Engineer: The target is a DUF615 domain-containing protein from Betaproteobacteria.

Target sequence: MIRQVTPQEAKPSKSQRKRAMNHLQDLGEALVTLRDNEFARVKLPERLRDAVVACRLIKAHEAKRRQLQYVGRVMRELDETEFRSVLLQLQKFRPVTVSKANEATPSTSSQTSMFPQAGEKTL

Starting minibinder: MSDEEFEKLFYELWQAFQDYYWYWEQIEEGGEDEEEEEELERYYERFERLLNEVVEEERRRRSS

Folding the sequences together gives this model.
Amino acid sequence: MIRQVTPQEAKPSKSQRKRAMNHLQDLGEALVTLRDNEFARVKLPERLRDAVVACRLIKAHEAKRRQLQYVGRVMRELDETEFRSVLLQLQKFRPVTVSKANEATPSTSSQTSMFPQAGEKTL
Amino acid sequence: MSDEEFEKLFYELWQAFQDYYWYWEQIEEGGEDEEEEEELERYYERFERLLNEVVEEERRRRSS
């Protein structure tokens, strides 16, 4: 006797919730993680730019996280025109993805993988 | 869609962004409050739906 299981409704997966959180923090974080040549192309309100630049320079993980939270507050203070400009510019580098995780597109770079037993041993 | 409709859509998106960030700032990290998490997801879903509409219309306007 085989139990038939109806397709479960869309229950929120933890990856959906993580993606949701990352998306909104990602607007500020996207600015912080742009490559240098990409960041040079965006035009930001001065106070947002200053906050993002400061965050990009921080190396300590905890301090960077606090600065990123500040970037998010500055993002919230943008007026509609500023927000529109930032969002449209970011979309060029970080298009919206609302579906599930991308298909399994493996990174192509499989360098020669050596078997891992080689000695890191000292002598 | 018309320019006026798009401007209204963008204004609503901007409002949804403001609401989501405001609520996200209200809940403190490290909490395990499921109700806060569910409410945050509701704000996110509204923002994301609006964002998709804006992005699709922006692409259409760039093509035309």
């Amino acid at each position: 006797m085989i139990r038939q299981v109806t397709p479960q409704e869309a229950k929120p997966s933890k990856s959906q919730r993580k993606r949701a959180m990352n998306h909104l923090q990602d607007l500020g974080e996207a600015l912080v993680t742009l490559r240098d040549n990409e960041f040079a192309r965006v035009k930001l309100p001065e106070r947002l730019r200053d906050a993002v630049v400061a965050c990009r320079l921080i190396k300590a993980h905890e301090a960077k996280r606090r600065q990123l939270q500040y970037v998010g507050r500055v993002m919230r203070e943008l007026d509609e025109t500023e927000f529109r400009s930032v969002l449209l510019q970011l979309q060029k580098f970080r298009p919206v993805t609302v579906s599930k995780a991308n298909e399994a597109t493996p990174s192509t770079s499989s360098q020669t993988s050596m078997f891992p037993q080689a000695g890191e041993k000292t002598l | 869609m018309s320019d006026e409709e798009f401007e209204k859509l963008f204004y609503e998106l901007w409002q949804a962004f403001q609401d989501y960030y405001w609520y996200w700032e209200q809940i403190e990290e490290g909490g395990e409050d499921e109700e806060e998490e569910e409410e945050l997801e509701r704000y996110y879903e509204r923002f994301e739906r609006l964002l998709n509409e804006v992005v699709e219309e922006e692409r259409r306007r760039r093509s035309s």

Analyst: Nothing here is measured; every structure and effect on binding is a model's prediction.

Engineer: Would mutating the binder's Glu48 to Arg tighten or loosen its predicted grip?

Analyst: Neither, likely, so the template, our best design so far, stays. Glu48, in helix 2, only grazes target Thr97 and Val98, suggesting little to lose. The arginine variant can't be placed reliably.

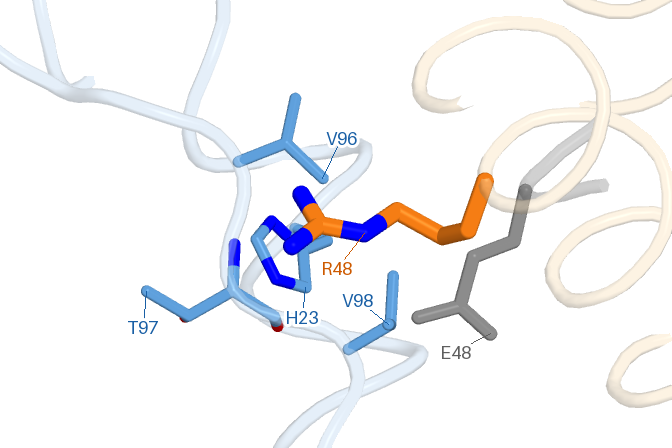
Glu48 to Arg, overlaid on the earlier pose near target Thr97 and Val98, with the old side chain gray, the new orange and target residues blue. The close-ups each come from a single predicted structure, whose polar contacts are dashed; the text goes by what most predictions agree on, which may be fewer bonds.

Engineer: Would a variant with Glu41 to Phe and Val55 to Ser beat the template?

Analyst: Most likely, yes, and both carry forward. In helix 2, Phe41 meets target Pro12, Gln16 and Ala20, where glutamate had no stable contact. Ser55 trades packing for a hydrogen bond to target Gln91. The binder also shifts, its Tyr20 and Trp24 gaining bonds to the target backbone, so neither mutation gets sole credit.

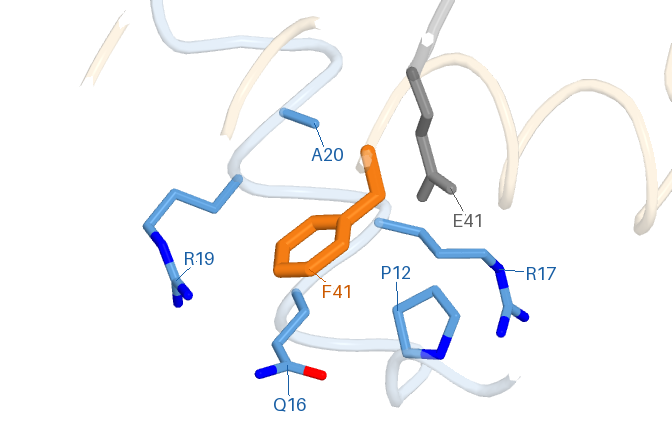
Glu41 to Phe, with target Pro12, Gln16 and Ala20.

Engineer: With Trp24 to Met, is the predicted binder stronger or weaker?

Analyst: Weaker, so we drop it. Trp24, in helix 1, lies against target Met21 and Leu24 and hydrogen-bonds to that methionine's backbone. A methionine side chain lacks the broad ring and its NH donor, a plausible cause, though the variant's pose is uncertain.

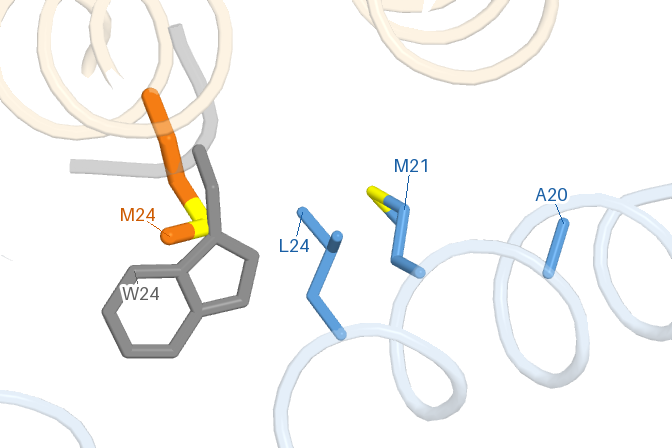
Trp24 to Met, with target Ala20, Met21 and Leu24.

Engineer: Is Trp22 to Asp likely to hurt the interaction?

Analyst: No, it's predicted to help, and joins the template. This helix 1 tryptophan has no lasting contact, whereas aspartate forms a salt bridge with target Arg76. That pairing apparently outweighs the bonds the binder's Gln18 and Glu25 lose to the same arginine.

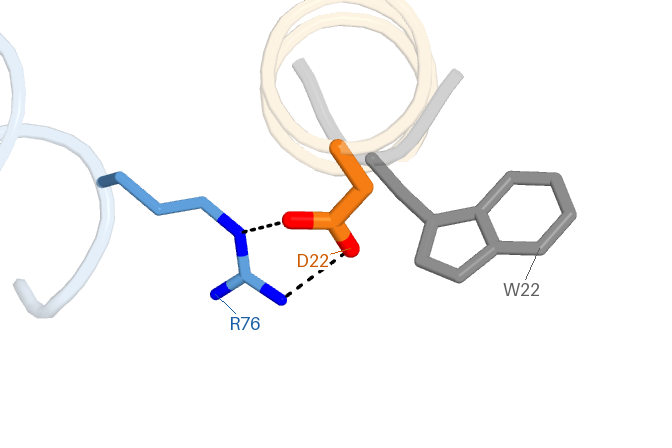
Trp22 to Asp, with target Arg76.

Engineer: Do Gln18 to Gly and Tyr44 to Phe give better affinity?

Analyst: No, about equal predicted affinity, so neither is kept. In helix 1, Gly18 replaces packing on target Arg76 with a backbone hydrogen bond. In helix 2, Phe44 loses the bond to target Arg19 but still rests on Arg19, Ala20 and His23, suggesting the hydroxyl is dispensable.

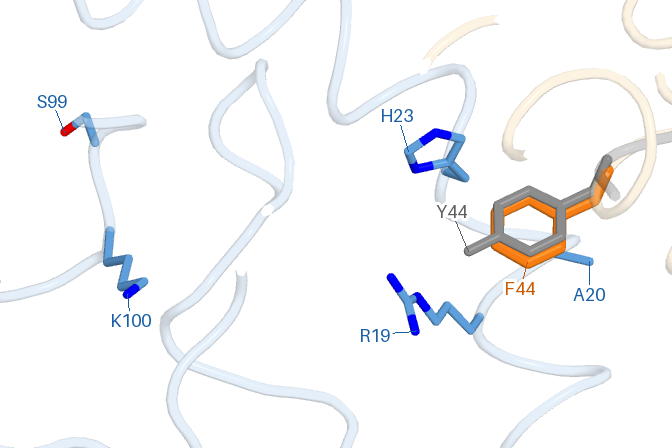
Tyr44 to Phe, with target Arg19, Ala20 and His23.

Engineer: Would Tyr21 to Trp with Tyr44 to His tighten or loosen the grip?

Analyst: Neither, by the prediction; the template stays. Trp21, in helix 1, keeps target Leu24, Gly72, Arg73 and Arg76 and adds Met21, but loses a bond to Arg73's backbone. His44 retains only target His23, now hydrogen-bonded. The pose shifts, and gains and losses may cancel.

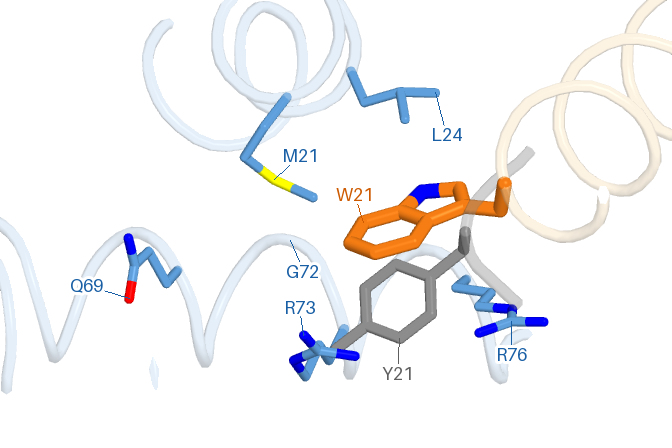
Tyr21 to Trp, with target Met21, Leu24, Gly72, Arg73 and Arg76.

Engineer: Would a Gln18 to Phe variant outdo the template?

Analyst: Probably not; it's predicted to fall far short and is discarded. Gln18 sits against target Arg76, where a rigid ring may not fit. With no trustworthy pose for the variant, that remains an inference.

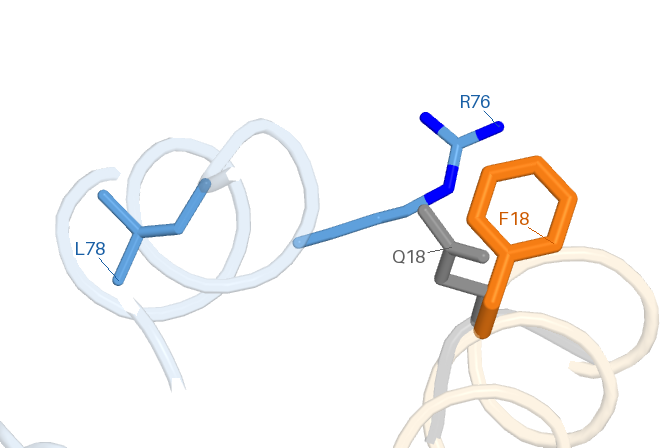
Gln18 to Phe, with target Arg76 and Leu78.

Engineer: With Glu7 to Asp and Phe47 to Tyr, is the binder stronger or weaker?

Analyst: Stronger, as modelled, and both carry forward. Asp7, early in helix 1, preserves the salt bridge to target Arg84. Tyr47, in helix 2, keeps target His23 but loses Leu27, and the binder's Tyr44 loses its bond to target Arg19. These contacts don't explain the gain.

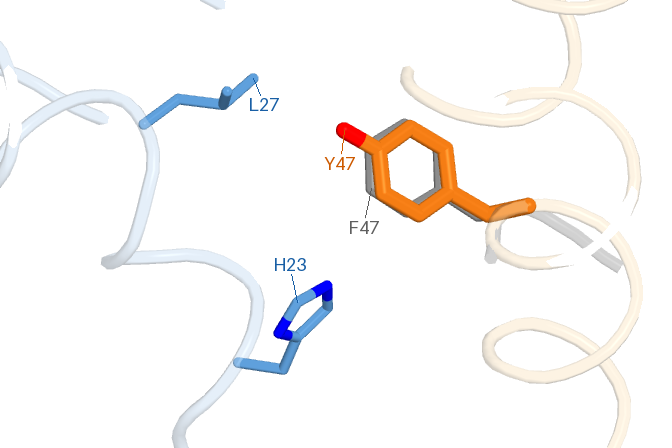
Phe47 to Tyr, with target His23 and Leu27.

Engineer: Are Trp24 to Met and Tyr44 to Val together likely to hurt?

Analyst: Yes, the predicted loss is large, so both go. Met24 holds none of tryptophan's contacts, and Val44 keeps target Ala20 but loses His23. The binder shifts, and its Tyr20 and Leu40 let go of target Ala20. Met24 hurt an earlier template alone; valine's share is unclear.

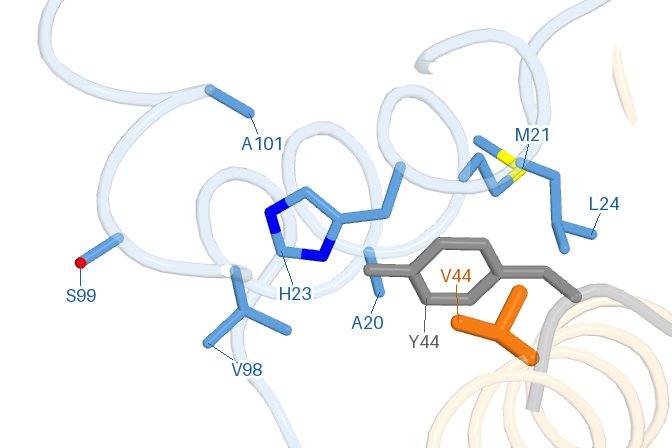
Tyr44 to Val, with target Ala20 and His23.

Engineer: Do Asp7 to Lys and Tyr11 to His improve affinity?

Analyst: No, computed affinity is about equal, and the template stands. Lys7 gives up the salt bridge to target Arg84, while His11, a helical turn along, keeps the packing on target Glu80 and adds a hydrogen bond. Either they offset each other or neither matters much.

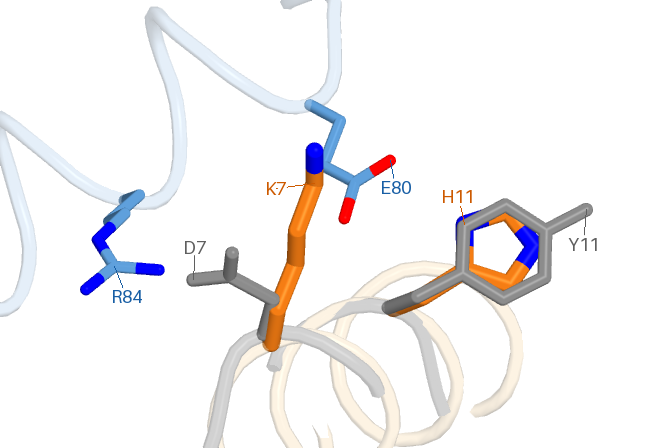
Asp7 to Lys and Tyr11 to His, with target Glu80 and Arg84.

Engineer: Would Glu37 to Lys tighten or loosen the grip?

Analyst: Neither is predicted, so Glu37 stays. This helix 2 residue loses its salt bridge with target Arg17, yet lysine still lies against that arginine. The charge pair seems to contribute little.

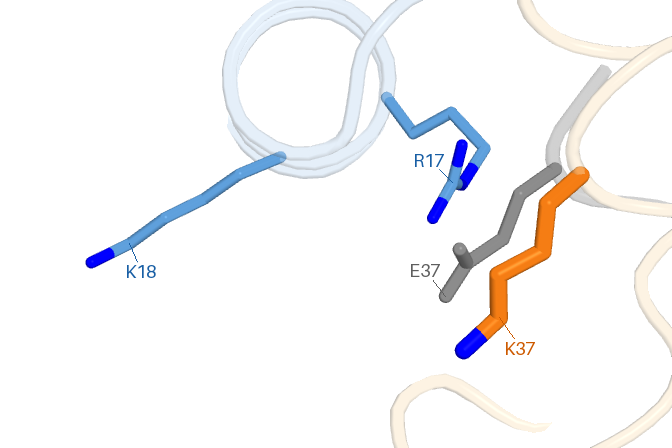
Glu37 to Lys, with target Arg17 and Lys18.

Engineer: Would a Leu40 to Phe variant beat the template?

Analyst: Probably not; it's expected to bind less well and is dropped. Leu40, in helix 2, touches target Ala20 and Met21, but phenylalanine reaches only Ala20. A branched side chain may fit this spot better than a flat ring.

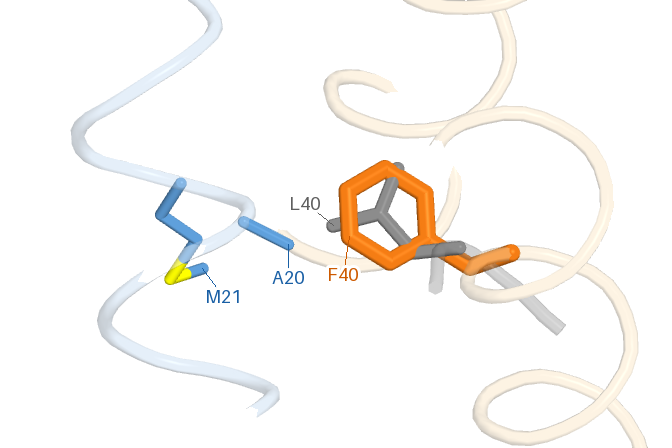
Leu40 to Phe, with target Ala20 and Met21.

Engineer: With Phe17 to Ile, is the binder stronger or weaker?

Analyst: Much weaker, by the prediction, so Phe17 stays. From mid-helix 1, its ring contacts target Leu24, Leu27, Met75, Arg76 and Phe83. Isoleucine reaches only Leu24 and Phe83, probably underfilling this largely hydrophobic pocket. The pose shifts too, costing the binder's Trp14 and Tyr20 their bonds to the target backbone.

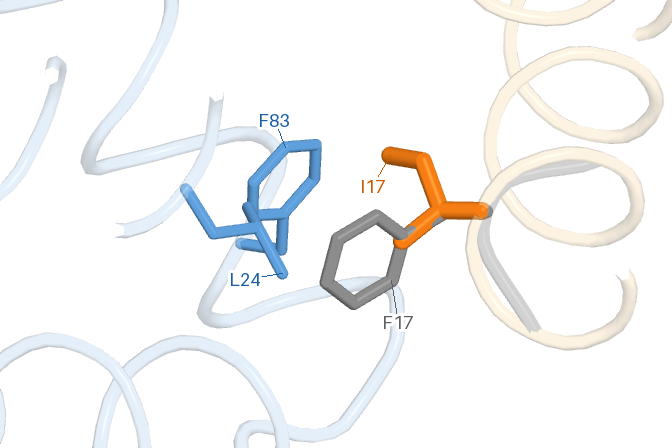
Phe17 to Ile, with target Leu24 and Phe83 and the old binder overlaid on the new pose.

Engineer: Is Gln18 to Tyr likely to hurt the interaction?

Analyst: Yes, it's predicted to hurt badly, and isn't kept. Tyr18 still lies on target Arg76, and the binder's Glu25 regains its salt bridge there, so the contacts offer no explanation. With phenylalanine also poor and glycine tolerated in a pair, bulk may be the problem.

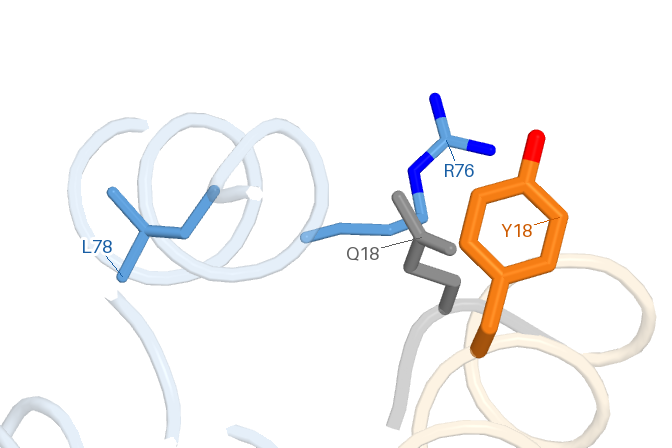
Gln18 to Tyr, with target Arg76 and Leu78.

Engineer: Do Ile27 to Phe and Glu48 to Thr improve affinity?

Analyst: No, modelled affinity is about equal, so neither is adopted. In the loop, Phe27 touches target Met21 just as isoleucine does. Thr48 picks up target His23, where glutamate has no steady partner, without evident benefit.

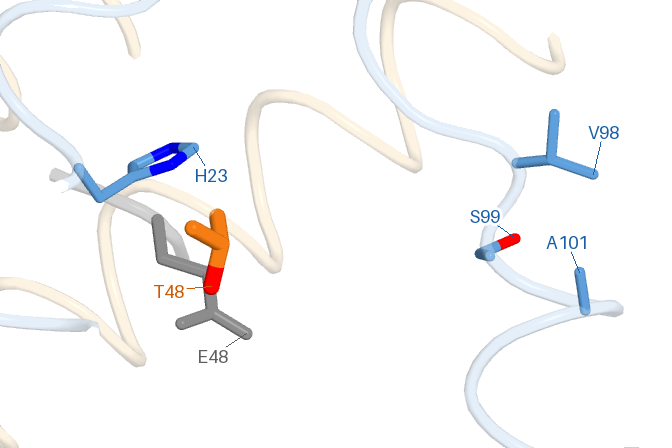
Glu48 to Thr, with target His23 and Val98.

Engineer: Would Phe41 to His tighten or loosen the grip?

Analyst: Tighten it, in the model, and it's kept. Phe41 rests on target Pro12 and Gln16, while histidine only brushes Gln16. The binder shifts: its Trp24 gains packing and a backbone bond with target Arg17, and its Tyr20 swaps a bond to target Ala20 for packing. The smaller, polar ring may help by allowing this resettling.

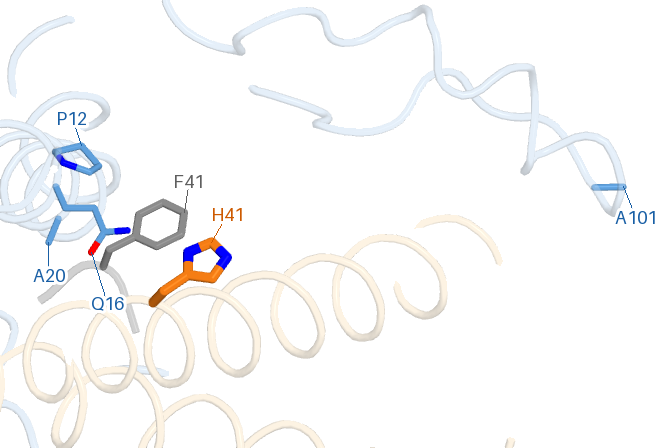
Phe41 to His, with target Pro12, Gln16 and Ala20.

Engineer: Which design is best overall?

Analyst: That one, with a confidently modelled interface and far better predicted binding than the start. It carries Asp7, Asp22, His41, Tyr47 and Ser55.

Final sequence: MSDEEFDKLFYELWQAFQDYYDYWEQIEEGGEDEEEEEELHRYYERYERLLNEVSEEERRRRSS

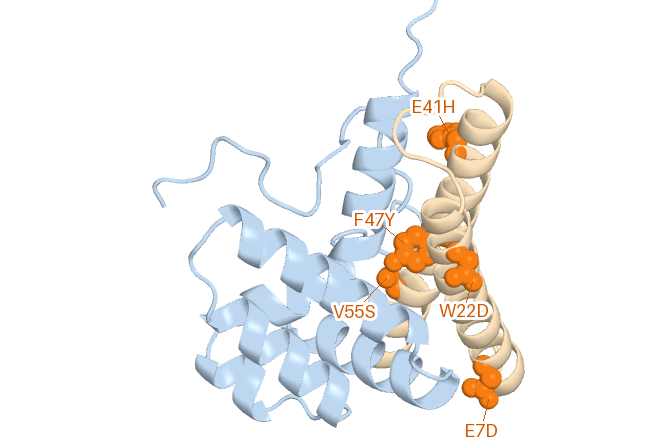
The final complex, target pale blue and binder pale orange, with side chains that differ from the start as orange spheres.

Engineer: What does this target want from a binder?

Analyst: The predictions favor large aromatics along binder helix 1: Phe17 in the pocket formed by target Leu24, Met75 and Phe83, and Trp24 against target Arg17, Ala20 and Met21. Binder Phe10, Trp14, Tyr20 and Tyr21 extend that face, though their individual worth is untested.

They also favor binder Asp22 opposite target Arg76, leucine at 40 and histidine over phenylalanine at 41. Binder Asp7, Tyr47 and Ser55 arrive in pairs of mutations, so their credit is shared. Binder position 44 appears to accept several rings, and charge at 7, 37 and 48 looks negotiable.

On the binder, the predictions advise against shrinking Phe17 or Trp24 and against putting phenylalanine or tyrosine at 18, or phenylalanine at 40.